Redesigning a minibinder for a DUF59 protein

The target was a DUF59 domain-containing protein from Oceanispirochaeta. Its binding site combined loops and helices, with a largely hydrophobic surface bordered by charged residues.

The target sequence: MEDSLKDKKEIENSFFEQLGEIYDPEIMAPITDLGLIYRIELKEDKSVEVDFTLTYPGCPWGPVLEKSIRKTLKRKNEWLDDVKTSMVFDPPWQVQFAKEELRIAMGYPI

The starting minibinder, 73 residues long: SSREERFEKIIKFYRKIVREFKKHGVSEEFIDKMRKLLDQYEDIDDRKEFEELMKLLERKEEAAIAEAKAKNQ

The binder's second helix lay against the target's Ile22, Tyr23, Pro25, Met28 and Val64, while its third helix reached Glu26, Trp61 and Lys67 as well. In the binder loop between them, Ile44 touched target Val64 and Asp43 formed a salt bridge with target Lys71. Each design was made from the best one so far, called the parent, and compared with it. All structures and outcomes here are computational predictions, and none has been checked by experiment.

The first design changed glutamate 49 to lysine and leucine 56 to tryptophan, both in the third helix, and the modelled interface deteriorated. Glu49 had formed a salt bridge with target Lys67, and Leu56 had rested against target Pro25, Glu26 and Trp61. The variant could not be placed reliably on the target. Charge repulsion or crowding by the large ring could have been responsible.

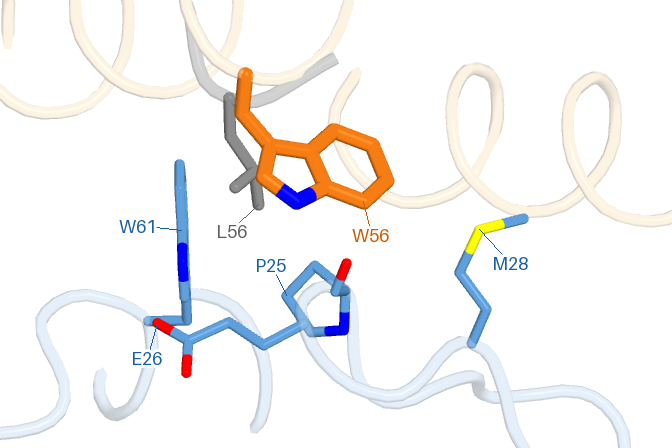
Leucine 56 to tryptophan, with the old side chain in gray, the new one in orange, and target Pro25, Glu26, Met28 and Trp61 in blue. In every panel, a dashed line is a polar contact in that particular model; only those that persist from model to model count as bonds in the text.

Changing lysine 36 to glutamate, in the second helix, also made the modelled interface deteriorate. Lys36 had lain against target Tyr23, and a lysine's long chain and positive charge generally suit an aromatic ring better than a carboxylate does. That may be the reason, although the new contacts were uncertain.

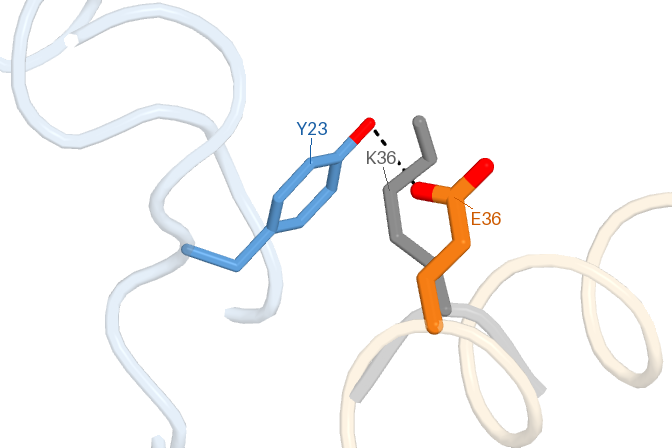
Lysine 36 to glutamate, beside target Tyr23.

With methionine 34 changed to lysine and lysine 60 to leucine, the modelled interface deteriorated. Met34, in the second helix, had only grazed target Met28. Lys60, in the third, had touched Met28 and donated a hydrogen bond to the backbone of target Glu26, which a leucine side chain cannot do. No dependable arrangement emerged, and either substitution could have contributed.

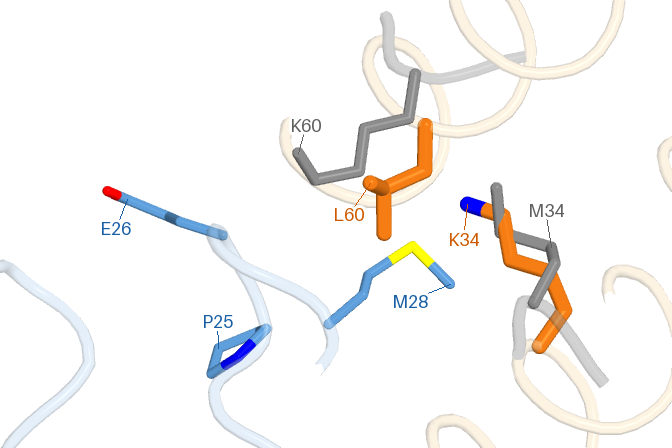
Lysine 60 to leucine and methionine 34 to lysine, near target Pro25, Glu26 and Met28.

The next design paired tyrosine 41 to phenylalanine with lysine 60 to methionine, and the modelled interface again deteriorated. Tyr41, in the second helix, had hydrogen bonded to the backbone of target Tyr23, so both substitutions removed groups that bonded to the target's main chain. The binder's position became uncertain, and the two effects could not be separated.

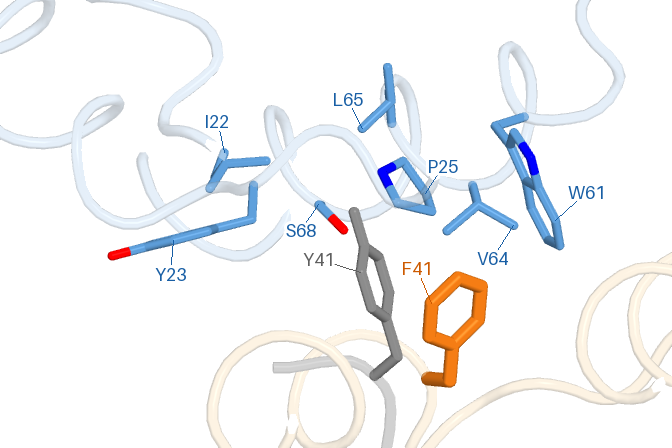
Tyrosine 41 to phenylalanine, with target Ile22, Tyr23, Trp61 and Val64 nearby.

Changing leucine 53 to arginine caused the modelled interface to deteriorate. This third-helix leucine had leaned on target Trp61. The arginine's contacts could not be established, but a long, charged side chain was probably hard to accommodate on that hydrophobic patch. The starting design remained the parent.

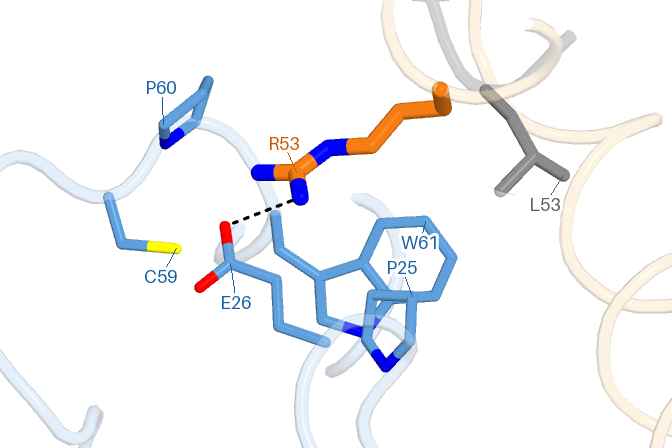
Leucine 53 to arginine, facing target Pro25, Pro60 and Trp61.

When tyrosine 41 was changed to leucine, the modelled interface improved greatly. Leu41 gave up tyrosine's hydrogen bond and its contact with target Val64, and made no consistent target contact itself. Elsewhere, binder Lys33 gained a hydrogen bond to the backbone of target Met28 and binder Leu53 reached target Pro25, while binder Glu49 lost touch with Val64. Removing the bulky ring may have let the helices settle more favorably. This design became the parent.

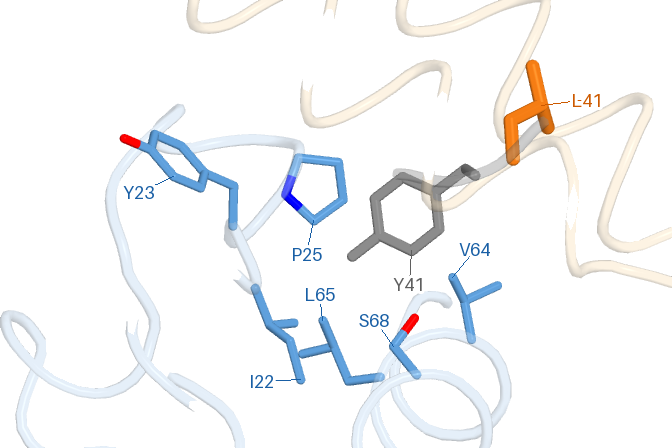
Tyrosine 41 to leucine, near target Ile22, Tyr23, Val64 and Leu65.

Changing leucine 53 to proline improved the modelled interface further. Leucine had touched target Pro25 and Trp61, whereas proline met Pro60, Trp61 and Val64. Binder Leu37, Ile44 and Glu52 gained contacts with target Trp61, Lys67 and Pro60, respectively. In exchange, binder Leu56 lost target Glu26 and Trp61, and binder Lys60 stopped packing against Glu26. Proline usually disrupts helices, but its compact ring often fits well against tryptophan, which may have outweighed that cost. Pro53 joined Leu41 in the parent.

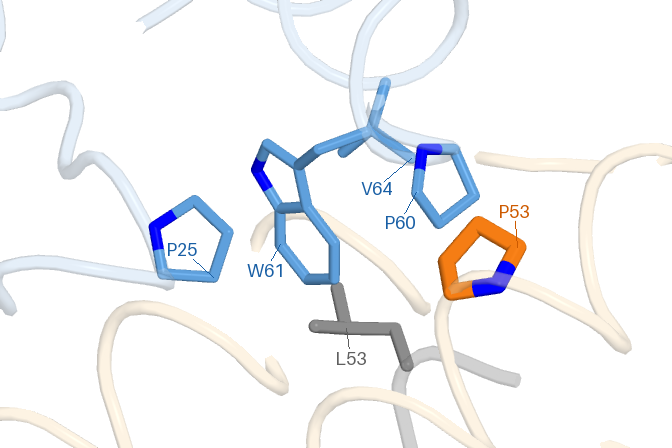
Leucine 53 to proline, among target Pro25, Pro60, Trp61 and Val64.

A design changing glutamate 20 to leucine and lysine 48 to serine made the modelled interface deteriorate sharply. Neither Glu20, in the first helix, nor Lys48, in the third, had maintained contact with the target, and the variant had no reliable placement. The contacts did not explain this result.

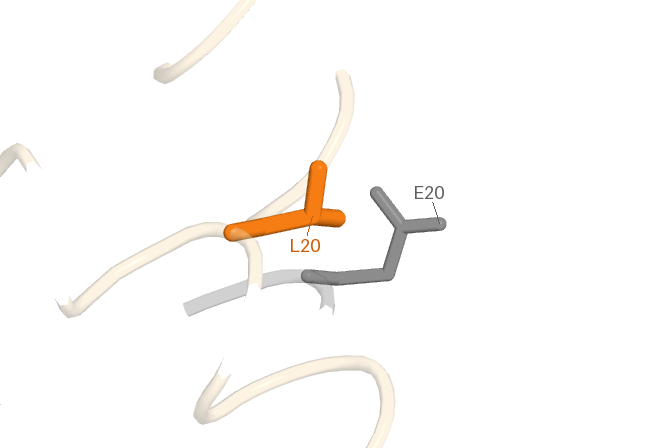
Glutamate 20 to leucine, laid onto the parent's pose, with no target residue close enough to draw.

Changing leucine 56 to isoleucine left the modelled interface essentially unchanged. Both side chains touched target Pro25 and Pro60, as might be expected for hydrophobic residues of equal size. Binder Leu41 picked up a contact with target Val64, but without a clear benefit, and the parent kept Leu56.

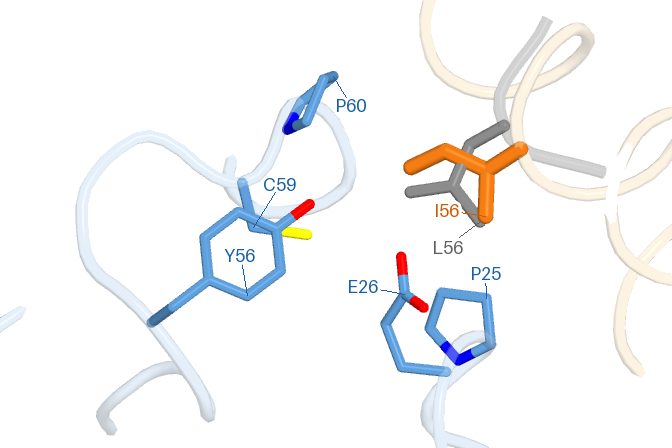
Leucine 56 to isoleucine, near target Pro25, Tyr56 and Pro60.

With glutamate 49 changed to isoleucine, the modelled interface deteriorated severely. Glu49 had rested on target Pro63 in the parent and had paired with target Lys67 in the starting design. Losing a negative charge near that lysine may have mattered, though the new complex was too uncertain to show why.

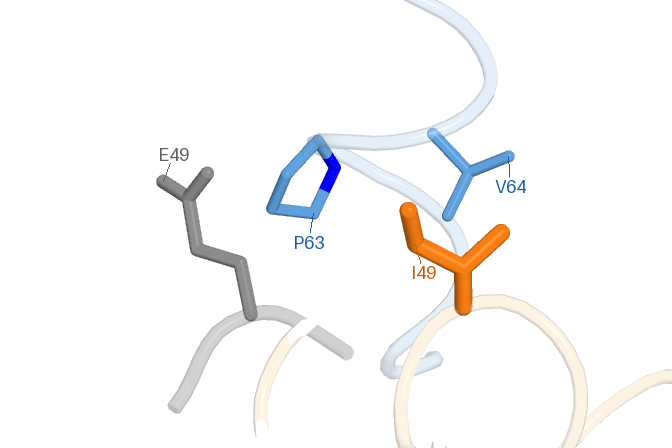
Glutamate 49 to isoleucine, laid onto the parent's pose beside target Pro63 and Val64.

The substitution of glutamate 52 to glutamine made no appreciable difference to the modelled interface. Either residue at this third-helix position lay against target Pro60, suggesting that the contact did not need a charge. The parent was retained.

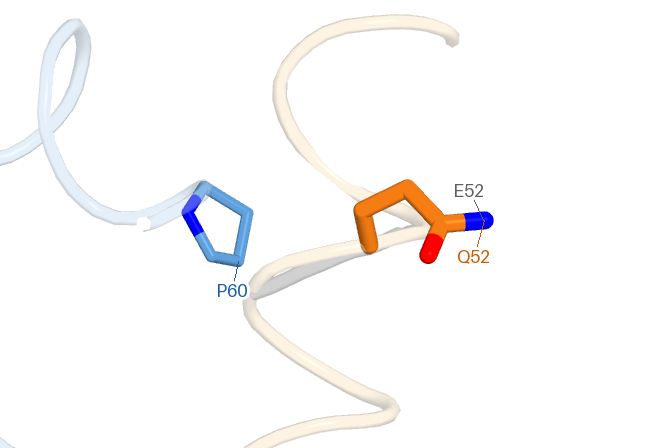
Glutamate 52 to glutamine, next to target Pro60.

After lysine 33 was changed to phenylalanine, the modelled interface held steady. The new ring on the second helix kept lysine's contacts with target Tyr23 and Met28 but lost the hydrogen bond to the Met28 backbone. Either that bond contributed little or hydrophobic packing made up for it. The substitution was not kept.

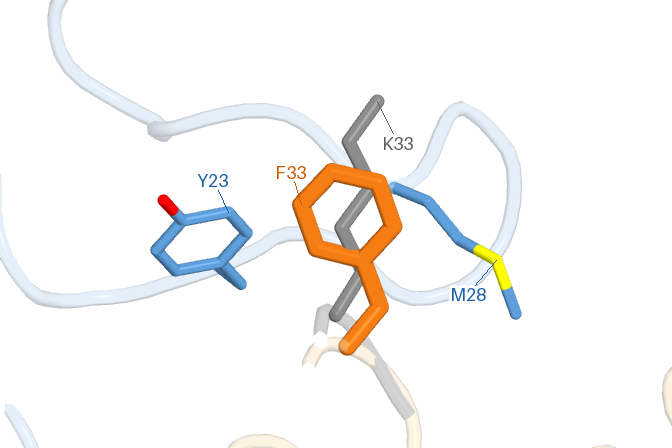
Lysine 33 to phenylalanine, beside target Tyr23 and Met28.

Combining lysine 33 to arginine with glutamine 40 to glutamate made the modelled interface deteriorate greatly. Gln40, in the second helix, had touched target Ile22 and hydrogen bonded to the backbone of target Tyr23. Glutamate lacks glutamine's donor group and would bring a charge close to that backbone. This is a plausible cause, but the variant had no trustworthy pose, and a poor fit of arginine against target Tyr23 and Met28 could not be excluded.

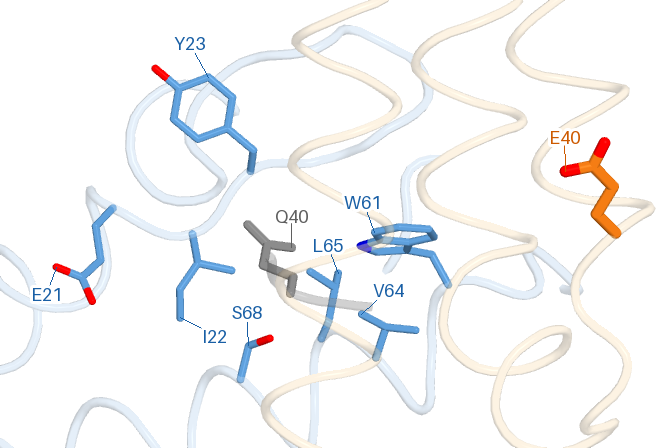
Glutamine 40 to glutamate, laid onto the parent's pose near target Glu21, Ile22 and Tyr23.

Changing lysine 33 to methionine left the modelled interface about where it was. Like phenylalanine, methionine lay against target Tyr23 and Met28 without the backbone hydrogen bond, which suggested that nonpolar contact was enough here. The parent kept its lysine.

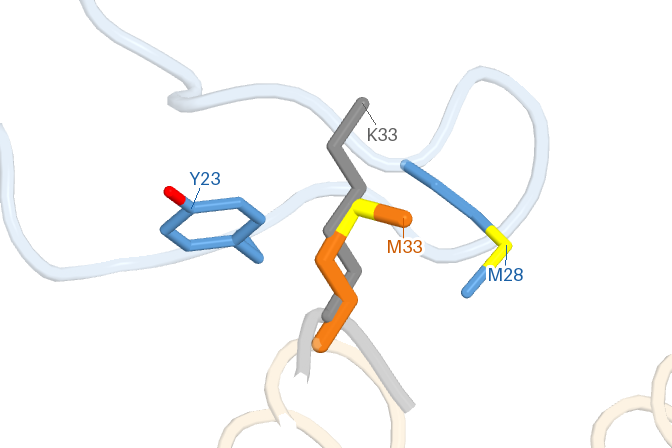
Lysine 33 to methionine, with target Tyr23 and Met28.

When leucine 37 was changed to lysine, the modelled interface deteriorated sharply. Leu37 had reached from the second helix to target Tyr23, Pro25, Met28 and Trp61, bridging two stretches of the site. The variant could not be positioned with confidence, probably because burying a charge among those nonpolar groups is costly.

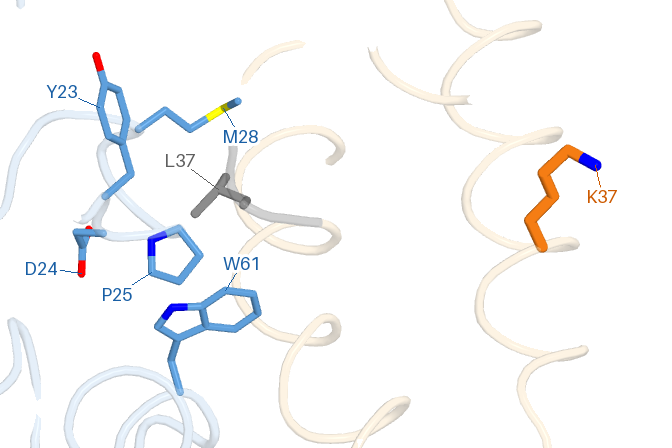
Leucine 37 to lysine, laid onto the parent's pose among target Tyr23, Pro25, Met28 and Trp61.

Changing glutamate 49 to glutamine together with lysine 60 to asparagine brought a large deterioration in the modelled interface. The first substitution neutralized the residue beside target Pro63. The second shortened the side chain that had reached target Met28 and the Glu26 backbone. The new contacts were unresolved, and either loss could have been responsible.

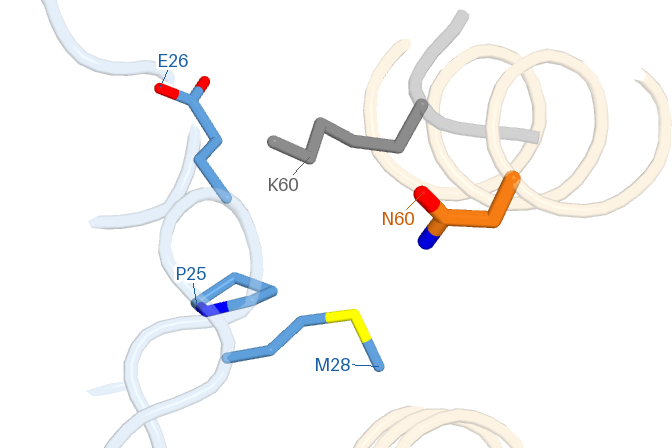
Lysine 60 to asparagine, near target Pro25, Glu26 and Met28.

The next design changed phenylalanine 30 to methionine and glutamate 51 to asparagine, and the modelled interface improved. Met30, in the second helix, touched target Met28 as phenylalanine had, while position 51, in the third, made no lasting target contact before or after. Binder Lys60 regained its packing against target Glu26. Flexible methionine may have fitted more easily, but an indirect effect of Asn51 was also possible. Both were carried forward.

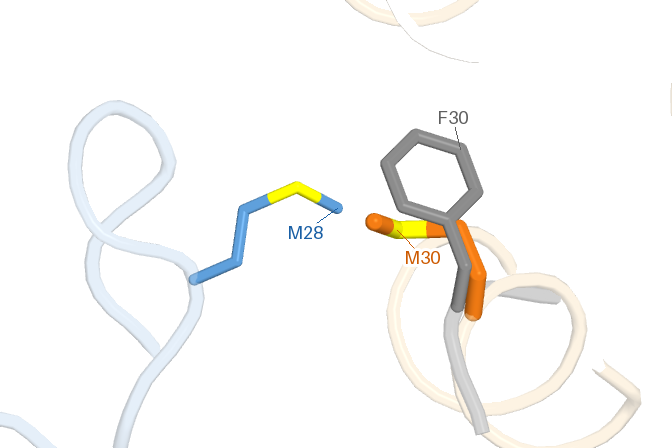
Phenylalanine 30 to methionine, beside target Met28.

Changing isoleucine 44 to valine made the modelled interface deteriorate greatly. From the binder's loop, Ile44 had contacted target Val64 and Lys67. Valine is only one carbon smaller, yet no reliable complex emerged, so isoleucine's extra reach may have been important.

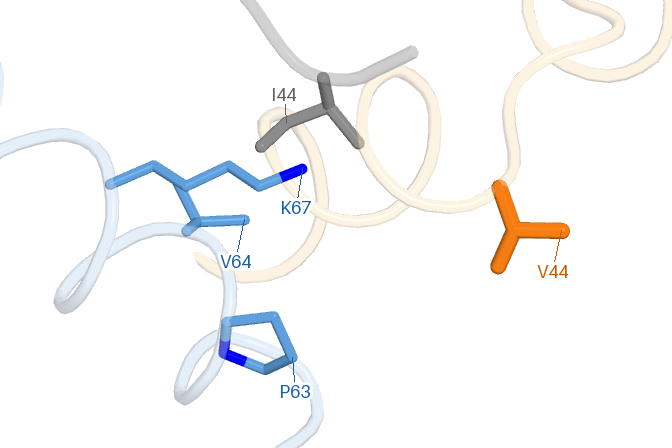
Isoleucine 44 to valine, laid onto the parent's pose near target Pro63, Val64 and Lys67.

The best design overall carried phenylalanine 30 to methionine, tyrosine 41 to leucine, glutamate 51 to asparagine and leucine 53 to proline. Its modelled interface was greatly improved over the start and was predicted with confidence.

Its sequence: SSREERFEKIIKFYRKIVREFKKHGVSEEMIDKMRKLLDQLEDIDDRKEFNEPMKLLERKEEAAIAEAKAKNQ

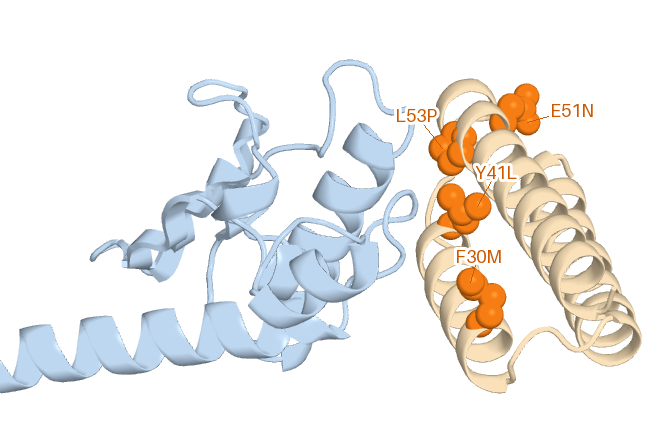
The whole final complex, with the target in pale blue, the binder in pale orange and the side chains that differ from the start as orange spheres.

Against this target, the predictions favored a hydrophobic center built from modestly sized side chains. Binder Leu37 spanned target Tyr23, Pro25, Met28 and Trp61, while binder Leu41 and Pro53 both ended up against target Trp61 and Val64. Leucine was strongly preferred to tyrosine at position 41, as was isoleucine to valine at 44, and proline was preferred to leucine at 53. Leucine or isoleucine at 56 covered target Pro25 and Pro60. Beside target Met28, binder position 33 accepted lysine, phenylalanine or methionine, while methionine at 30 was tested only together with Asn51.

Around that center, the predictions favored keeping the polar contacts. Binder Gln40 bonded to the backbone of target Tyr23, and binder Lys60 met target Glu26 through both a backbone hydrogen bond and a salt bridge, although neither position was changed alone. Binder Glu49 and the untested Asp43 paired with target Lys67 and Lys71, respectively. The changes to avoid, by these predictions, were a positive charge at binder position 37 or 53, a negative charge at 36, a hydrophobic replacement for Glu49 and a shorter side chain at 44.